Researcher: A tryptophan on one of the target's strands lies beneath the binder's CDR3 loop. The target is an NAD(P)-binding domain-containing protein from Bacilli, possibly just one domain of it, and the binder is a nanobody, numbered sequentially along its chain.

Target: MKLAILAANGQIARIVENRILNEDQFKDVELTLMLRNSNRLSDLADNPRVTIIEGDLNNPADVEKAVKGQDMVFNAVIDHDDAGHNRPTHNIIDAMKKDGVNRLVLTNLLGIYDEVPGEFGKWNRDTCFGGTVTDDNAAVMSDKLAAESGLDYTTLRLPWLNDRNEVKYTITHKDDEFVGVSGSRQSIADVVLKIVADPTFGSNDSLGIADPNTQGSNRPVY

Starting nanobody: QVQLVESGGGLVQPGGSLRLSCAASGITDGLKLWGWYRQAPGKQRELVARSFPAGLTDYADSVKGRFTISRDNDKSTVYLQMNSLKPEDTAVYYCNIEVINLRLMSPRESWGQGTQVTVSS

Folding the sequences together gives this model.
């Protein structure tokens, strides 16, 4: 299996890469890692399962180099390109359609459907979406573009993140109320790895991910 | 590292007014969530007012209609206008900022040293 990871030096991406390269269940997975300032991944440069591409998500040609010939594409960064009208999401979708690559995993955040309840939901909406969740928000639009693309997509809706040394989460789906407020970066990486191990997991779906024990907090849990 | 400097505290008679200022330096890229908190002797620190990145505001019930939070983004400064002050408003007032990087989904919080407000009886 060939996996492209975009924004490959992100904290979640590095956990995914480490587990793929060190766990026997993933021994047949080959990584193409695209990032800016690619010397930040020099520790992986000599691994025969790893190809490193210097590139920018805003450059369509760079994205196509990373996507071509892949079985799955994971974008590890949320598209917040309001000003450019979602250049990263458009570039990824366009390259995948052009090159016949169908399985897409996109990183996004809680609250893009106004699905976070209660007092914390209001805090999250006021903080992240300026009080109202609309298609003018790039993260909201990124999910919509993925859903309407015709690709076999998964949106990962991140909670507020911490670095607790644990894998602890529940999953909610697109029409569900979001459960929890926070989760560890290891927990998000675990969901990505479930999709890598079984590409039908999360197929054409939006997955809300958080530690259910954080439900009821009115602030992120660190 | 963000540093916060409060000013404008002092002694005032009941019914009087004060304006607190908090100037920030070293702010990094991200959304800025400003807050004023207070701590009276023997009590826990409590939220007084909050200014969200898009300019929405929220207030503690005990100060609604009397206090107004505002911000000047060009000066990296938040203000608290305190009118109709009561002895119950006596506390140390703290400025707070959360700088939020939505790529990291982790806020970074900073606090000021506090400024004393005393409403004399």

Modeller: That tryptophan is the target's Trp160, touched by the binder's Ile100, Met105 and Pro107. The binder's CDR1 and CDR2 meet a target helix bearing Trp123 and Asp126. All structures and outcomes here are computed, with no binding measurements behind them. Each variant is compared with its parent, the best design up to that point.

Researcher: What does lysine in place of Phe52, in CDR2, do?

Modeller: It is predicted to impair binding, so Phe52 stays. The phenylalanine rests against the target's Trp123 and Asp126. Lysine forms a salt bridge with Asp126, but leaves Trp123 and brings its positive charge near the target's Lys122. The ion pair apparently cannot make up for that.

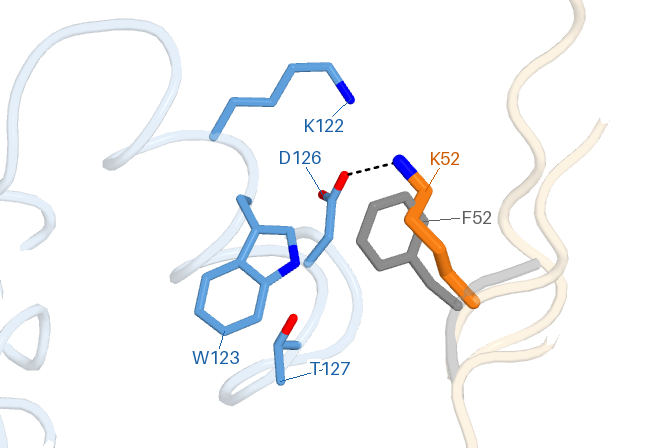
Lysine in place of Phe52 near the target's Lys122, Trp123 and Asp126, with the old side chain gray, the new one orange and target residues blue. Only one of the repeated predictions is pictured each time, with dashes for its possible hydrogen bonds; the text counts only contacts that most of the models share.

Researcher: And tryptophan in place of Glu98, in CDR3?

Modeller: This variant is expected to be a stronger binder and becomes the parent. Glutamate's salt bridge to the target's Arg219 gives way to an indole ring lying against Arg219 and Tyr222, and the binder's Met105 now reaches the target's Leu158. Nonpolar contact seems more valuable here than charge pairing.

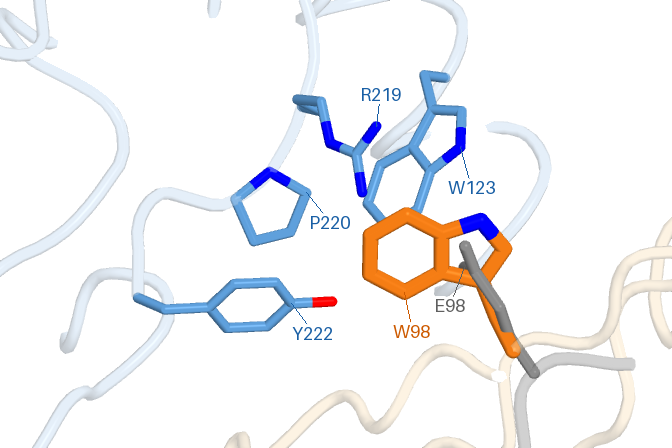
Tryptophan in place of Glu98, with the target's Trp123, Arg219 and Tyr222.

Researcher: Further along CDR3, what about lysine in place of Leu104 and valine in place of Met105?

Modeller: The pair is predicted to impair binding severely and is discarded. In the parent, Leu104 makes a backbone hydrogen bond to the target's Arg185, while Met105 nestles among Ile78, Leu109, Leu158, Trp160 and Leu161. The variant has no reliably modelled position on the target. Valine may underfill that pocket, or lysine may be unwelcome near Arg185.

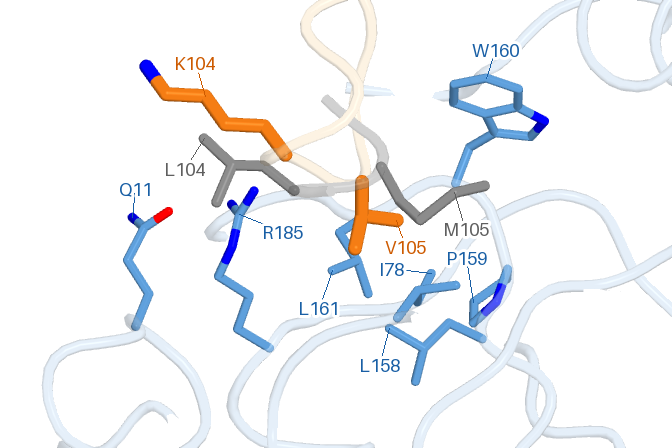
Lysine in place of Leu104 and valine in place of Met105, overlaid on the earlier pose, with the target's Ile78, Trp160, Leu161 and Arg185.

Researcher: Suppose we have glycine in place of Arg103 and isoleucine in place of Pro107.

Modeller: Predicted binding is essentially unchanged, and the parent stands. Arginine's contact with the target's Val77 goes, but glycine's backbone hydrogen-bonds to Ile78 and His80. Isoleucine keeps proline's contact with Trp160 and trades Pro220 for Tyr222. Other hydrogen bonds to His80 and Arg185 disappear, so gains and losses may cancel.

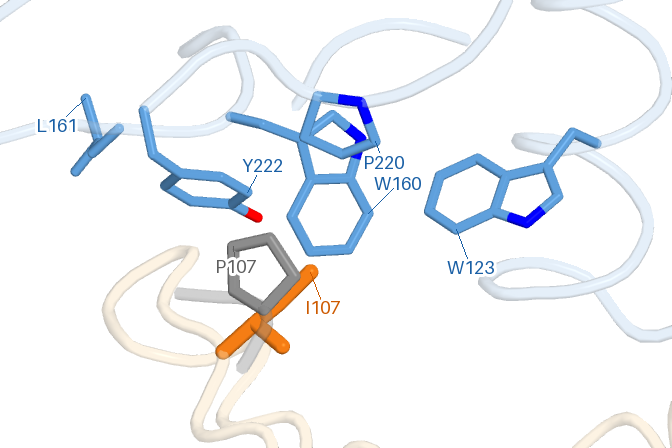
Isoleucine in place of Pro107, with the target's Trp160, Pro220 and Tyr222.

Researcher: What about tyrosine in place of Arg103, again with isoleucine in place of Pro107?

Modeller: That is predicted to improve binding, and both replacements carry forward. Tyr103 makes the backbone bond to the target's Ile78 and also leans on His80, while Ile107 touches Trp123, Trp160 and Pro220. Only position 103 differs from the glycine variant, so tyrosine gives the edge, plausibly by offering His80 a ring to lie against.

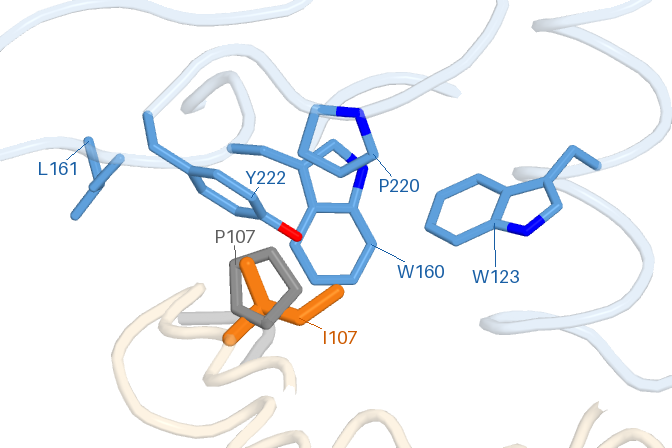
Isoleucine in place of Pro107, with the target's Trp123, Trp160 and Pro220.

Researcher: How does threonine in place of Ser106 fare with arginine in place of Ile107?

Modeller: A much weaker binder is expected, so neither is kept. Serine and threonine both merely graze the target's Arg185. Arginine touches Tyr222 but gives up isoleucine's contacts with Trp123, Trp160 and Pro220. A charge probably suits that nonpolar patch poorly, though threonine may contribute.

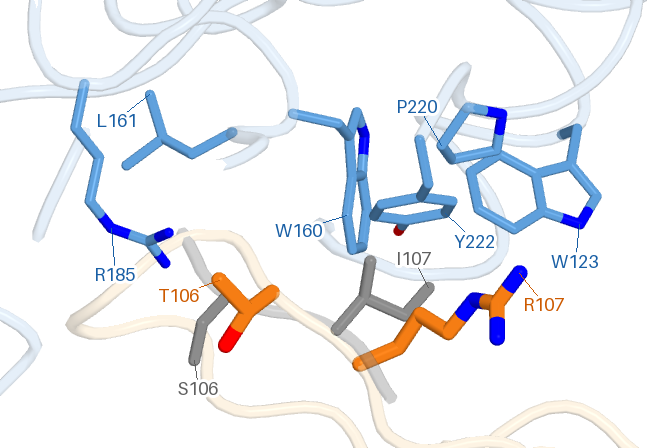
Threonine in place of Ser106 and arginine in place of Ile107, with the target's Trp123, Trp160, Arg185 and Pro220.

Researcher: Take asparagine in place of Trp98 and isoleucine in place of Met105.

Modeller: Together they are predicted to impair binding and are dropped. Trp98 by now covers the target's Trp123, Arg219 and Pro220, whereas the small, polar asparagine only brushes Tyr222. The binder's Glu109 also loses its salt bridge to Arg219. Isoleucine retains methionine's contacts, although that does not show it is harmless.

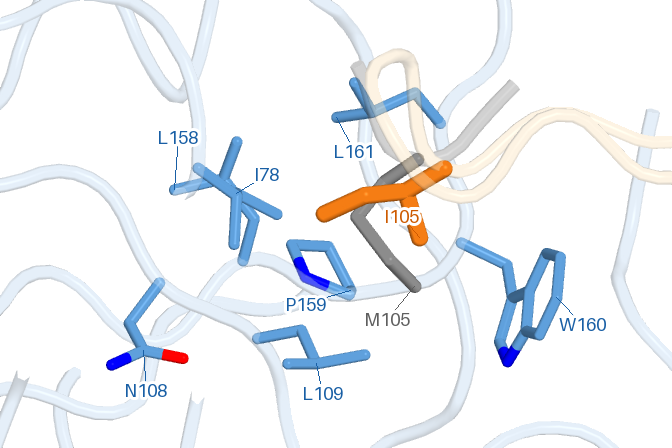
Isoleucine in place of Met105, with the target's Ile78, Leu109, Leu158, Trp160 and Leu161.

Researcher: And isoleucine in place of Phe52, with threonine in place of CDR3's Leu102?

Modeller: The variant is expected to be a far weaker binder and is set aside. Phe52 spans the target's Trp123, Asp126 and Thr127, but isoleucine finds no lasting contact. Threonine keeps leucine's contact with Cys128 and exchanges His80 for Thr127. The binder's Arg50 also ends up near the target's like-charged Arg219. Any of these could matter.

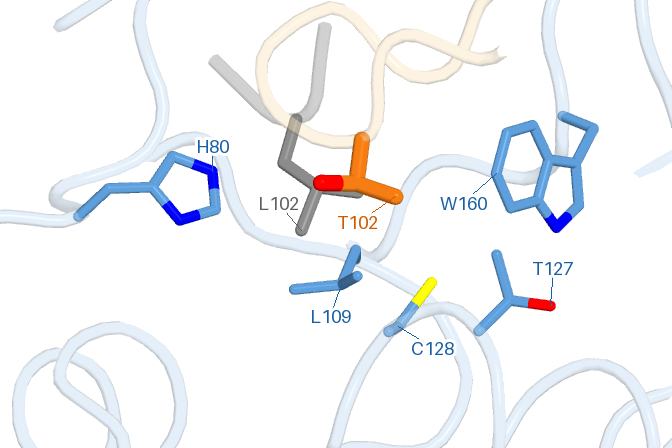
Threonine in place of Leu102, with the target's His80, Thr127 and Cys128.

Researcher: What happens with arginine in place of Phe52 and tyrosine in place of Leu104?

Modeller: These are predicted to impair binding greatly, and the parent remains. Like lysine, arginine pairs with the target's Asp126 but abandons Trp123. Tyrosine settles on Val77, which leucine only skims. Meanwhile the binder's Arg50 approaches the target's Arg219, and Glu109 loses its bridge there. Losing Phe52 is a plausible cause, though not an isolated one.

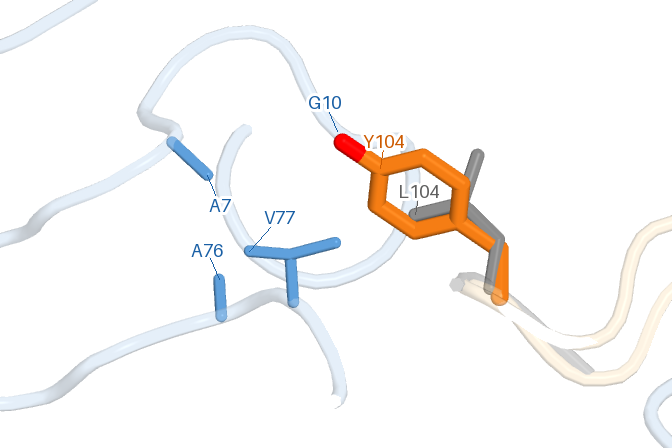
Tyrosine in place of Leu104, with the target's Gly10, Ala76 and Val77.

Researcher: Consider glutamine in place of Leu31, in CDR1, with isoleucine in place of Met105.

Modeller: This is expected to be a much weaker binder, so both are left behind. Leucine and glutamine alike scarcely reach the target's Thr127. Isoleucine loses Leu158 but keeps the rest of the pocket and the backbone bond to Leu161. Such modest contact changes do not explain so large a drop.

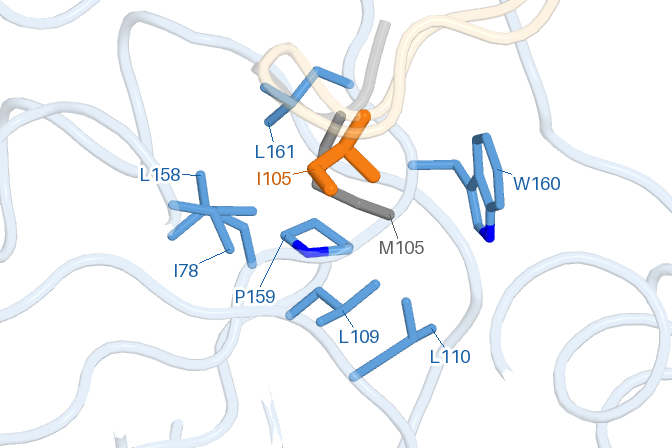
Isoleucine in place of Met105, with the target's Ile78, Leu109, Leu158 and Trp160.

Researcher: What of isoleucine in place of Leu104 and valine in place of Glu109, both in CDR3?

Modeller: Binding is predicted to stay about level, and the parent is retained. Isoleucine, like leucine, sits only lightly against the target's Val77 and Leu161. Valine forfeits glutamate's salt bridge to Arg219 and hydrogen bond to Tyr222, which suggests those polar links are dispensable.

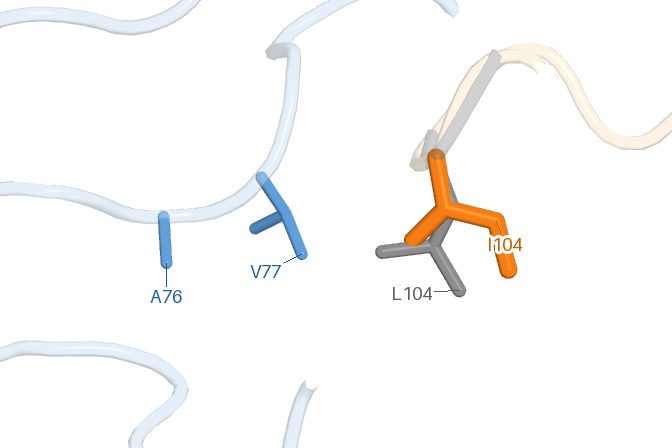
Isoleucine in place of Leu104, with the target's Ala76 and Val77.

Researcher: And leucine in place of CDR2's Pro53, with tyrosine in place of Trp98?

Modeller: A weaker binder is expected, and neither carries forward. Proline just grazes the target's Thr127, and leucine makes no steady contact. Tyrosine holds Trp123 but loses Arg219 and Pro220. The cost could come from that reduced coverage or from removing proline's constraint on the loop.

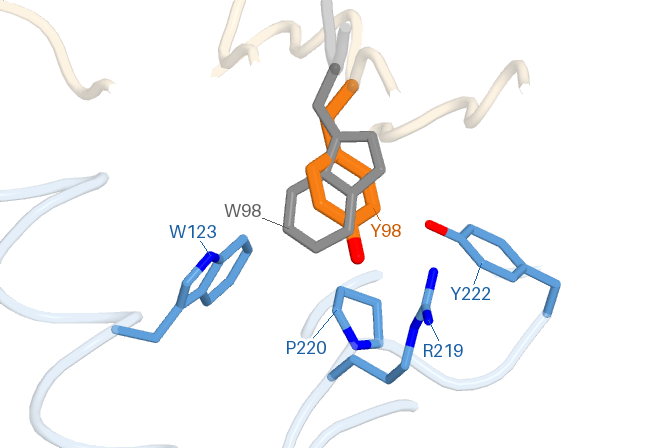
Tyrosine in place of Trp98, with the target's Trp123, Arg219 and Pro220.

Researcher: How about leucine in place of Trp98 and phenylalanine in place of Leu104?

Modeller: This combination is predicted to improve binding and becomes the parent. Leu98 only brushes the target's Trp123 and Tyr222, so tryptophan's broad contact is not essential. Phe104 rests properly on Val77, and the neighbouring Tyr103 gains packing and a hydrogen bond with the target's Asp81. The loop may be better seated, but neither replacement can be credited alone.

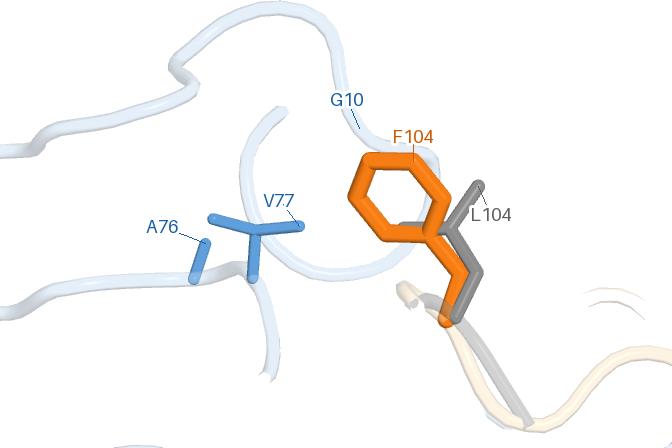
Phenylalanine in place of Leu104, with the target's Gly10, Ala76 and Val77.

Researcher: What comes of leucine in place of Phe52 and lysine in place of Tyr103?

Modeller: They are predicted to impair binding and are not adopted. Leucine touches the target's Asp126 but misses Trp123 and Thr127. Lysine keeps Val77, Asp81 and the backbone bond to Ile78, yet loses the His80 contact and the hydrogen bond to Asp81. Each site gives up a ring, and either loss may count.

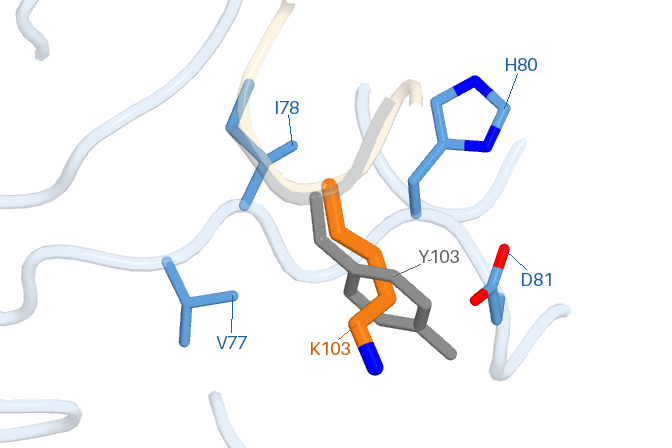
Lysine in place of Tyr103, with the target's Val77, Ile78, His80 and Asp81.

Researcher: And glycine in place of Pro53 with isoleucine in place of Leu102?

Modeller: The result is expected to be a far weaker binder, so the parent holds. Glycine loses proline's faint contact with the target's helix and may loosen CDR2. Isoleucine stays on His80, adding a backbone hydrogen bond, but lacks leucine's contacts with Cys128 and Trp160. Tyr103 also lets go of Asp81. Branching nearer the backbone may fit poorly at 102.

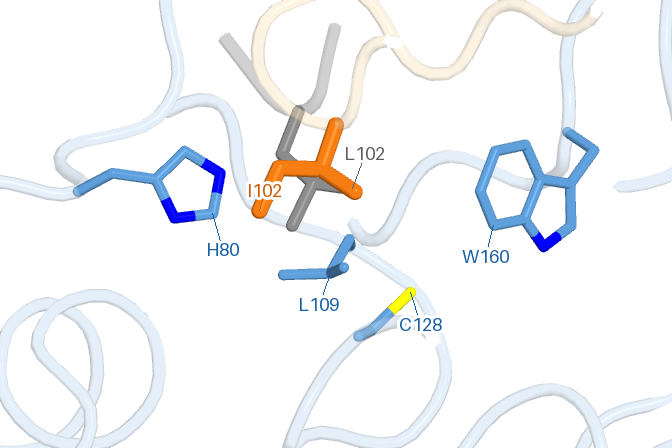
Isoleucine in place of Leu102, with the target's His80, Cys128 and Trp160.

Researcher: What does valine in place of Leu98 do alone?

Modeller: It is predicted to impair binding, and leucine stays. Leucine's light touch on the target's Trp123 and Tyr222 vanishes, and the binder's Glu109 stops packing against Tyr222. Valine is probably too short for this spot.

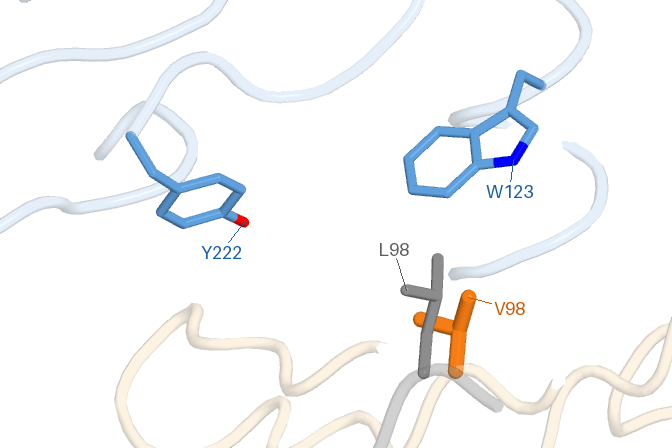
Valine in place of Leu98, with the target's Trp123 and Tyr222.

Researcher: And leucine in place of Ile107?

Modeller: It is expected to be neither a stronger nor a weaker binder, so Ile107 remains. Both side chains lie against the target's Trp160, Pro220 and Tyr222. The binder's Glu109 gains a hydrogen bond to Tyr222, while Leu102 slips off Trp160. This patch seems to accept either shape.

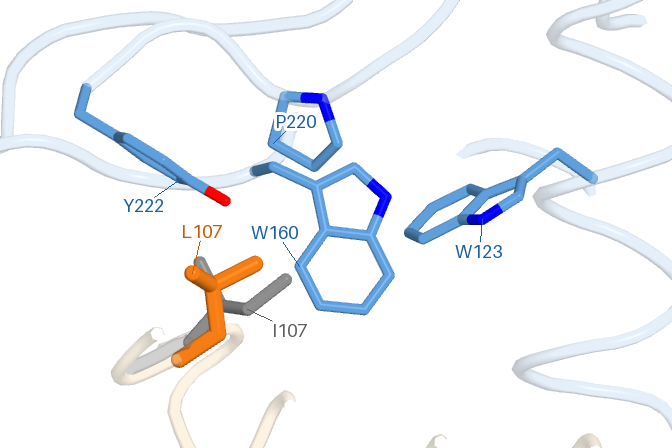
Leucine in place of Ile107, with the target's Trp160, Pro220 and Tyr222.

Researcher: Which design comes out best overall?

Modeller: The one carrying Leu98, Tyr103, Phe104 and Ile107. It is expected to be a far stronger binder than the starting nanobody, and its interface is modelled with confidence.

Final nanobody: QVQLVESGGGLVQPGGSLRLSCAASGITDGLKLWGWYRQAPGKQRELVARSFPAGLTDYADSVKGRFTISRDNDKSTVYLQMNSLKPEDTAVYYCNILVINLYFMSIRESWGQGTQVTVSS

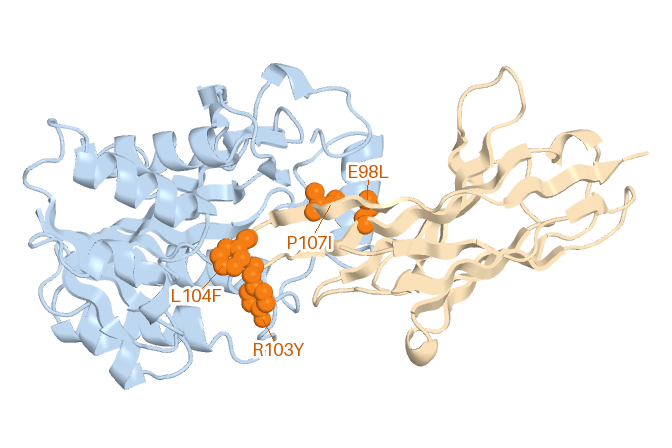
The whole final complex, with the target pale blue, the binder pale orange and side chains that differ from the start as orange spheres.

Researcher: So what does this target want from a binder?

Modeller: The predictions favor a largely nonpolar CDR3 gathered around the target's Trp160. Met105 fills the adjoining pocket and pairs its backbone with Leu161, flanked by Ile100, Leu102 and isoleucine or leucine at 107. Tyr103 lies against the target's His80 and Asp81, with Phe104 on Val77. Position 98 does best with a sizeable hydrophobic residue, leucine or tryptophan, and CDR2 with phenylalanine at 52 against the target's Trp123.

They disfavor trading Phe52 for a salt bridge, or shortening Leu98 to valine. Arginine at 107 and replacements of Pro53, Leu102 or Met105 also look risky, though that evidence comes only from paired changes. Overall, well-fitted nonpolar and aromatic contacts appear to matter more to predicted binding than ion pairs.